# Editing a minibinder against a BLUF domain-containing protein

The target is a BLUF domain-containing protein from Comamonadaceae, and the binder is a 92-residue minibinder.

Target sequence: MSSPALECFFYHSVLADGQDAGCVSDIIRTARRFNAEHDITGVLVFDGEHFCQYLEGPAGPLGQLIGRLMMDPRHQGFMPLIHQPLQSPRRYAGWSMAFALLDDSAVLAPLLERDADTALGYLEEIQCKLDMA

Starting binder sequence: SRRRERRRWERRKPELRERYDELAEQFAEILRRAGGRLPMPKGVPDIFEDVEALFEAKEGADFEEVEQDADTKLRLLLMEARKLEREVDKLQ

Everything said below about structure and binding is a computed prediction; no assay stands behind it.

1. Tell me whether K42I, D69K, D71I and M79L, made together on the starting design, affect how the binder binds the target. They seem to: predicted binding weakens greatly, so the starting design remains the parent. In the parent, binder K42 hydrogen-bonds to the backbone of target G18, D69 on helix 3 forms a salt bridge with target R29, and M79 rests against F46, G48 and L101. D71 only grazes A133. The mutant's pose is too uncertain to read new contacts. One likely factor is D69K, which would set a positive charge near R29.

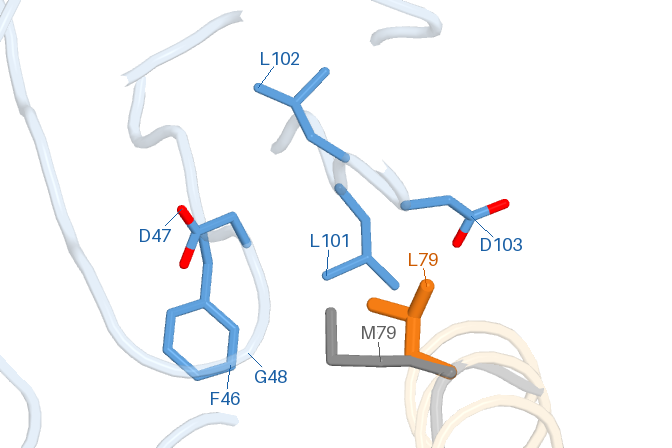
Close-up of M79L laid onto the parent's pose, with the old side chain gray, the new one orange and target residues F46, D47, G48, L101, L102 and D103 blue. Only one of the repeated predictions is pictured each time, with dashes for its possible hydrogen bonds; only those that persist from model to model count as bonds in the text.

2. Does the pair R75I and L76W, both on helix 3, strengthen the binding of the binder to the target? No, predicted binding gets much weaker, and the parent is unchanged. Binder R75 pairs with target D131 through a salt bridge and a hydrogen bond to its backbone, and also touches A133. Next to it, L76 fits among V24, S25, F46, F99 and L101. The mutant has no dependable pose, but isoleucine has no charge to offer D131, which may be part of the loss.

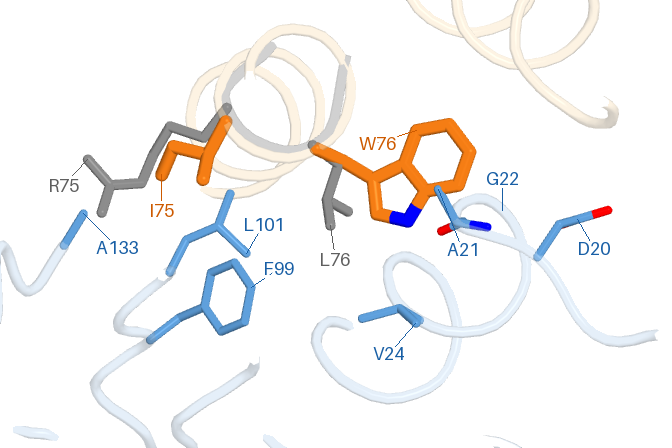
Close-up of R75I and L76W laid onto the parent's pose, near target residues D20, A21, G22, V24, F99, L101 and A133.

3. Do F48M and E52R, both on helix 2, confer improved recognition of the target? Yes, predicted recognition improves, and both edits carry forward into a new parent. Yet neither position holds a steady contact with the target, before or after. Elsewhere, binder T72 loses its contact with I28, R75 with A133 and L76 with F99. The contacts therefore don't explain the gain, and the two edits can't be told apart.

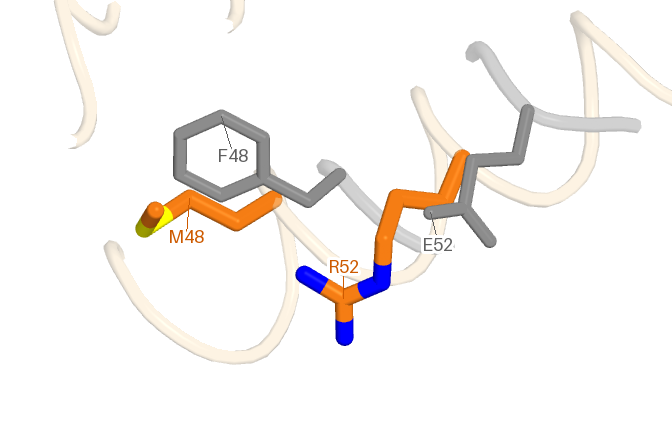
Close-up of F48M and E52R, with no target residue near enough to be drawn.

4. Can the E65R, M79Y, R82F and K83L variant, edited entirely on helix 3, out-bind the parent? No, it is predicted to fall far short, and the parent stays. There, binder E65 lies along target R29 and forms a salt bridge with R33, M79 covers F46, G48 and L101, and R82 pairs with D103. K83 makes only a faint contact with G48. No reliable pose shows what replaces these. A plausible reason is charge: E65R would point a positive side chain at target arginines.

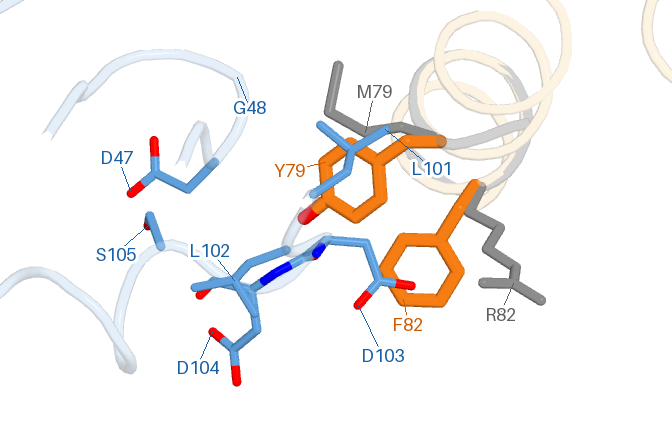
Close-up of M79Y and R82F laid onto the parent's pose, near target residues D47, G48, L101, L102, D103, D104 and S105.

5. Assuming the E65R, D69Y, D71L and M79A variant were built, would it beat the parent at binding the target? Probably not; it is predicted to fall far short, and nothing carries forward. In the parent, binder E65 and D69 hold R33 and R29 by salt bridges, M79 sits on F46, G48 and L101, and D71 just brushes A133. The mutant's own contacts can't be trusted. Losing both negative charges beside the target's arginines probably hurts.

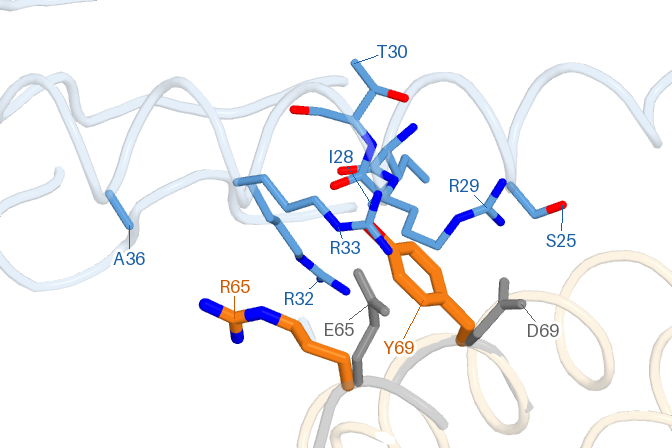
Close-up of D69Y and E65R laid onto the parent's pose, near target residues S25, I28, R29, T30, R32, R33 and A36.

6. Tell me whether E65D with R75Y, on helix 3, affects how the binder binds the target. It seems to: predicted binding weakens greatly, and the parent stands. Binder E65 contacts R29 and pairs with R33, while R75 forms a salt bridge with D131 and hydrogen-bonds to its backbone. The new arrangement isn't predicted with confidence. E65D keeps its negative charge, so the likelier suspect is R75Y, which gives up the positive charge facing D131, though the pair was never separated.

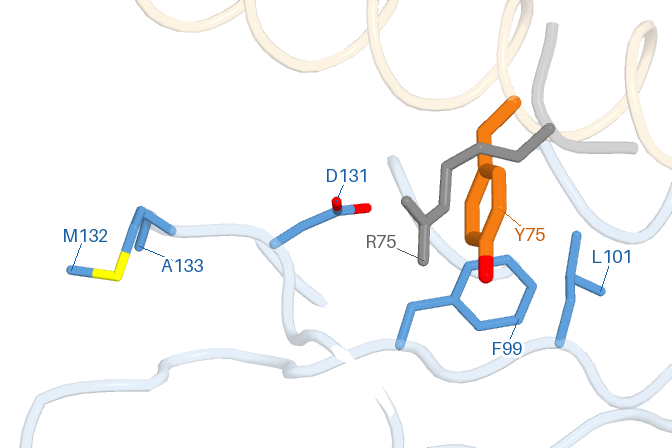
Close-up of R75Y near target residues F99, L101, D131, M132 and A133.

7. Does K73S together with L76M, on helix 3, strengthen the binding of the binder to the target? No, predicted binding gets weaker, and the parent is kept. Binder K73 touches and hydrogen-bonds to target S25, despite sitting near the like-charged R29; S73 has only a slight contact with S25. M76 still covers A21, V24, F46 and L101, swapping S25 for F99. Nearby, D69 gains R29, and T72 trades S25 for I28. The shorter serine's weaker hold on S25 may matter most.

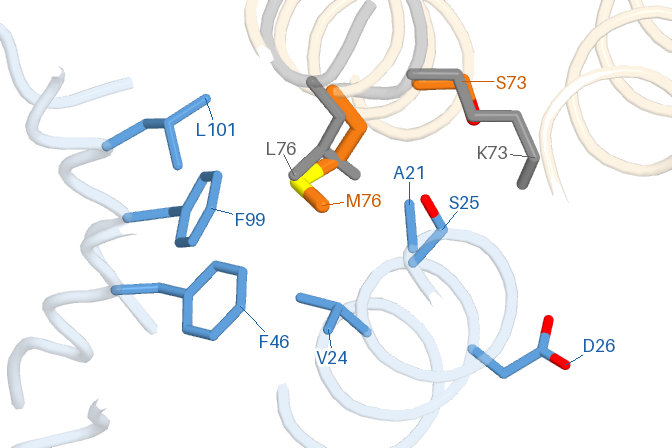
Close-up of L76M and K73S near target residues A21, V24, S25, D26, F46, F99 and L101.

8. Does the set L31M, L54Q, E80L and R82K confer improved recognition of the target? Yes, predicted recognition improves greatly, and all four edits join the parent. L31 on helix 1 and L54 on helix 2 have no steady target contact, and their replacements have none either. On helix 3, E80 only skims A21, whereas L80 settles against it. K82 still touches D103 but without R82's salt bridge. Binder K83 gains a hydrogen bond to the backbone of D47, and R75 regains A133 but loses its hydrogen bond to the D131 backbone. Nonpolar leucine suits alanine, which may help, but the four edits share the credit.

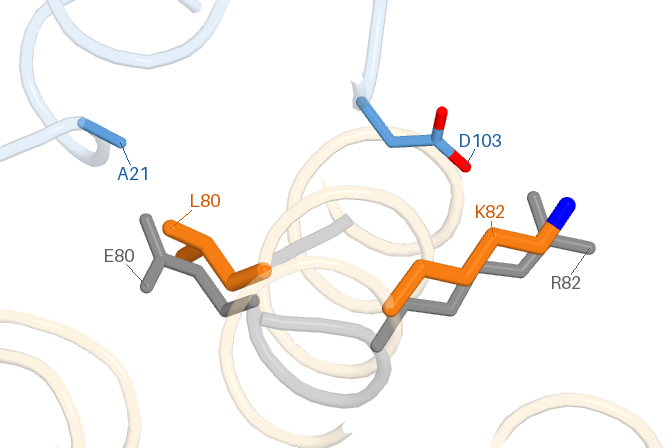
Close-up of R82K and E80L near target residues A21 and D103.

9. Can the E65Q and R86I variant, edited on helix 3, out-bind the parent? No, it is predicted to fall short, and the parent holds. Q65 still lies against target R29 but loses the salt bridge to R33. R86 forms a salt bridge with D103, hydrogen-bonds to its backbone and touches D104; I86 keeps none of this. Binder K83 also loses a hydrogen bond to S105. Both edits remove a charge that has an opposite partner, which probably accounts for the drop.

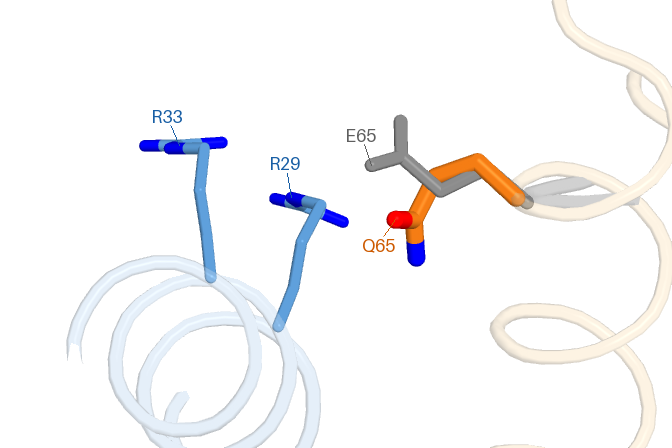
Close-up of E65Q near target residues R29 and R33.

10. Assuming the K42Q, K73V, M79L and K82D variant were built, would it beat the parent at binding the target? Probably not; it is predicted to fall far short, so the parent is retained. There, binder K42 touches D20, K73 touches S25, K82 touches D103, and M79 spans F46, D47, G48, L101 and D103. The mutant's placement is too unsure to compare. K82D would put a negative charge beside negative D103, a likely source of repulsion.

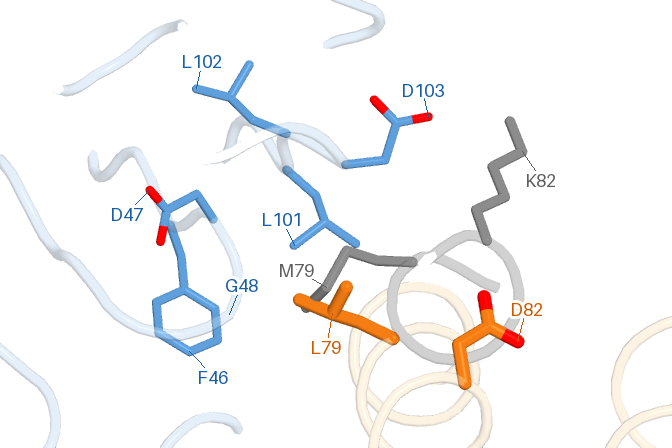
Close-up of M79L and K82D near target residues F46, D47, G48, L101, L102 and D103.

11. Tell me whether E65P with K73N, on helix 3, affects how the binder binds the target. It seems to: predicted binding weakens, and the parent remains. P65 loses E65's contact with R29 and its salt bridge with R33. N73 gives up K73's packing on S25 for a hydrogen bond to it. Binder I47 gains A21, Q68 gains R32 and D69 gains R29, yet these don't make up the difference. Proline can't supply the negative charge that R33 had, which may be why.

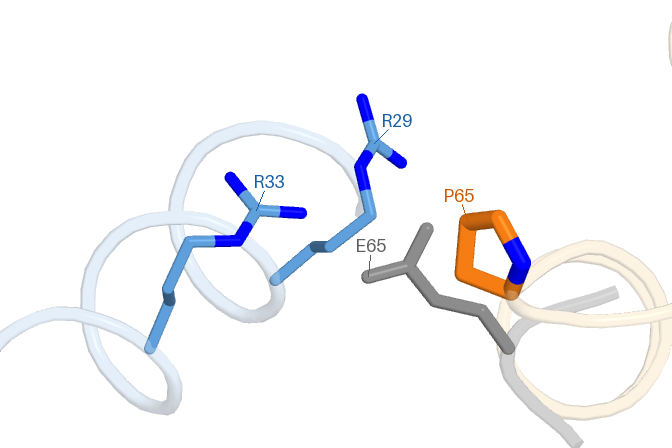
Close-up of E65P near target residues R29 and R33.

12. Does I30L on helix 1, with K82R on helix 3, strengthen the binding of the binder to the target? No, predicted binding stays about the same, and the parent keeps I30 and K82. Position 30 has no steady target contact either way. R82 keeps K82's touch on D103 and adds a salt bridge, while binder K83 loses its hydrogen bond to S105. Perhaps the gain and the loss roughly cancel.

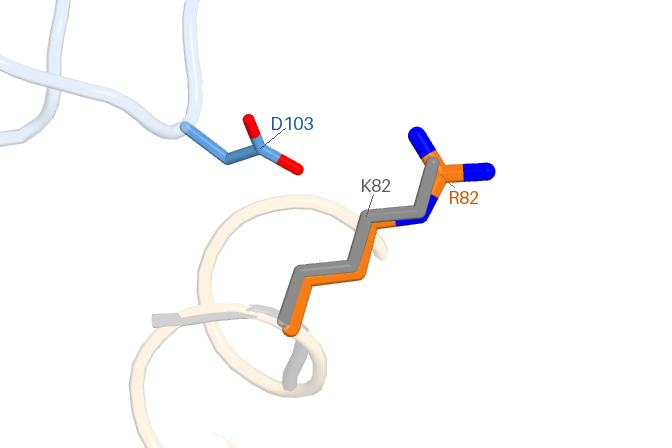
Close-up of K82R near target residue D103.

13. Does K42R in the loop, with L76V on helix 3, confer improved recognition of the target? Yes, predicted recognition improves, and both edits enter the parent. R42 trades K42's contact with D20 for a hydrogen bond to the backbone of Q19. V76 is smaller and touches only A21 and L101, giving up V24, S25, F46 and F99. Binder I47 gains D20, and D69 gains a hydrogen bond to S25 but sits near like-charged D26. T72 loses F99, and R75 loses its salt bridge with D131 and its contact with A133. With so much lost, the contacts don't clearly explain the gain.

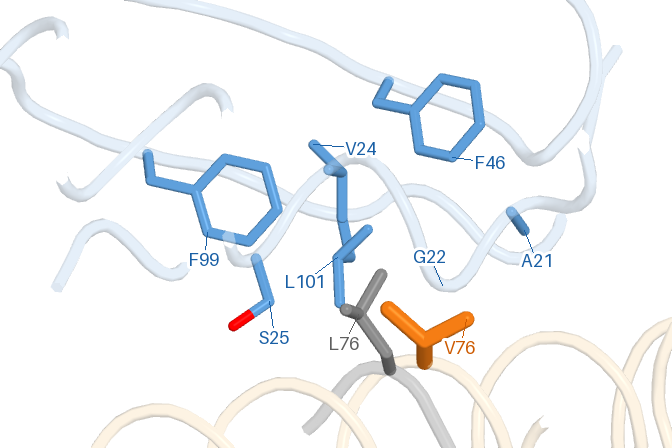
Close-up of L76V near target residues A21, G22, V24, S25, F46, F99 and L101.

14. Can the Q68D, D69E, K73E and M79Q variant, edited on helix 3, out-bind the parent? No, it is predicted to fall far short, and the parent stays put. Q68 has no steady target contact there, but binder D69 hydrogen-bonds to S25, K73 rests on S25, and M79 covers F46, D47, G48 and D103. The mutant's contacts are unresolved. M79Q would place a polar side chain against greasy F46, which probably costs something.

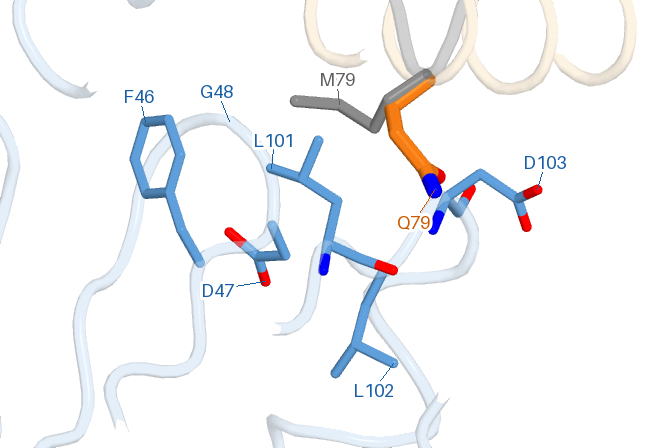
Close-up of M79Q laid onto the parent's pose, near target residues F46, D47, G48, L101, L102 and D103.

15. Assuming the G43N, D69W, R75H and L80Y variant were built, would it beat the parent at binding the target? Probably not; it is predicted to fall far short, and the parent is untouched. Binder G43 barely meets D20, L80 barely meets A21, and R75 has only light contact with F99, L101, D131 and A133. D69 is the firmer one, with its hydrogen bond to S25. No trustworthy pose shows the replacements, but bulky, uncharged tryptophan is a poor stand-in for a small acid near R29.

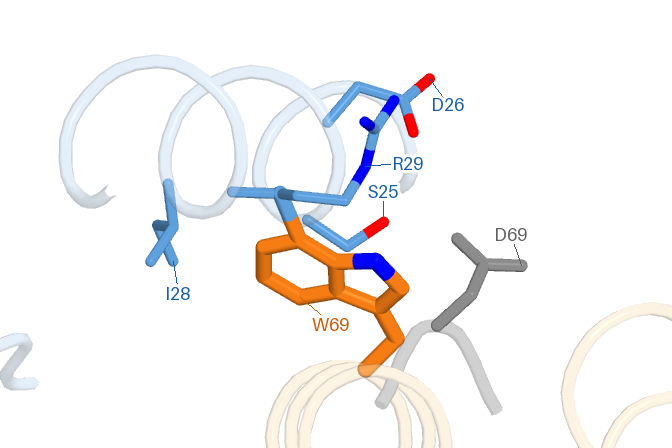
Close-up of D69W near target residues S25, D26, I28 and R29.

16. Tell me whether I47L on helix 2, with K83I on helix 3, affects how the binder binds the target. It seems to: predicted binding weakens, and neither edit is kept. L47 holds G22 but loses D20. I83 still touches D103 but loses K83's contact with D47 and the hydrogen bond to its backbone. Binder D69 also loses its hydrogen bond to S25, while R42 gains D20 and T72 gains I28 and F99. Isoleucine brings no positive charge to the acidic D47 and D103, a likely cost.

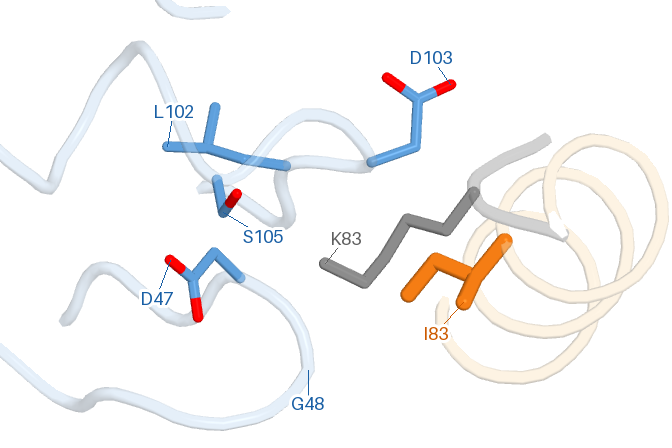
Close-up of K83I near target residues D47, G48, L102, D103 and S105.

The overall best is therefore the parent left by the K42R and L76V mutant. It carries L31M, K42R, F48M, E52R, L54Q, L76V, E80L and R82K, and is predicted to bind far better than the starting design.

Final binder sequence: SRRRERRRWERRKPELRERYDELAEQFAEIMRRAGGRLPMPRGVPDIMEDVRAQFEAKEGADFEEVEQDADTKLRVLLMLAKKLEREVDKLQ

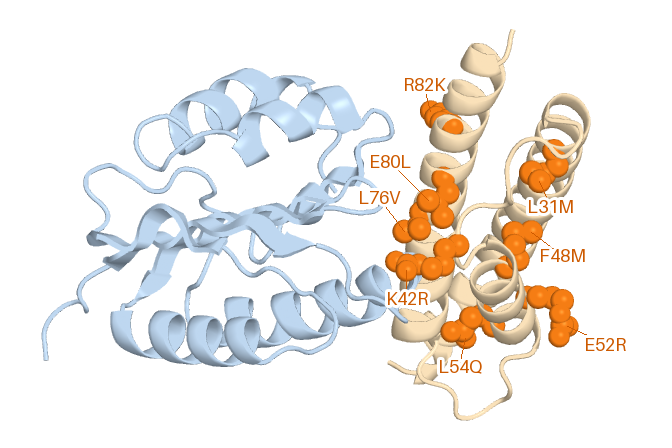
The whole final complex, with the target pale blue, the binder pale orange and the side chains that differ from the start shown as orange spheres.

What does this target want from a binder? The predictions favor a helix 3 that matches its charges. Near target R29 and R33, they favor acids at binder positions 65 and 69; every mutant that changes either one ranks lower. Near D47, D103 and D104, they favor positive side chains at 82, 83 and 86. Lysine and arginine look interchangeable at 82, while an acid or a large aromatic there is best avoided.

Between these charged patches, methionine at 79 covers F46 and its neighbors, and no replacement tried there, larger, smaller or polar, appears in a better mutant. Position 76 wants a nonpolar side chain; valine is in the best design, and tryptophan is a risk. Leucine at 80 suits A21, lysine at 73 suits S25, and isoleucine at 47 is worth keeping. In the loop, arginine at 42 reaches the backbone of Q19. Arginine at 75 is safest left alone, though its tie to D131 fades in the final design.

Every mutant here combines edits, so these are leanings, not isolated effects. Some gains also come with edits that never touch the target, so contacts alone don't tell the whole story.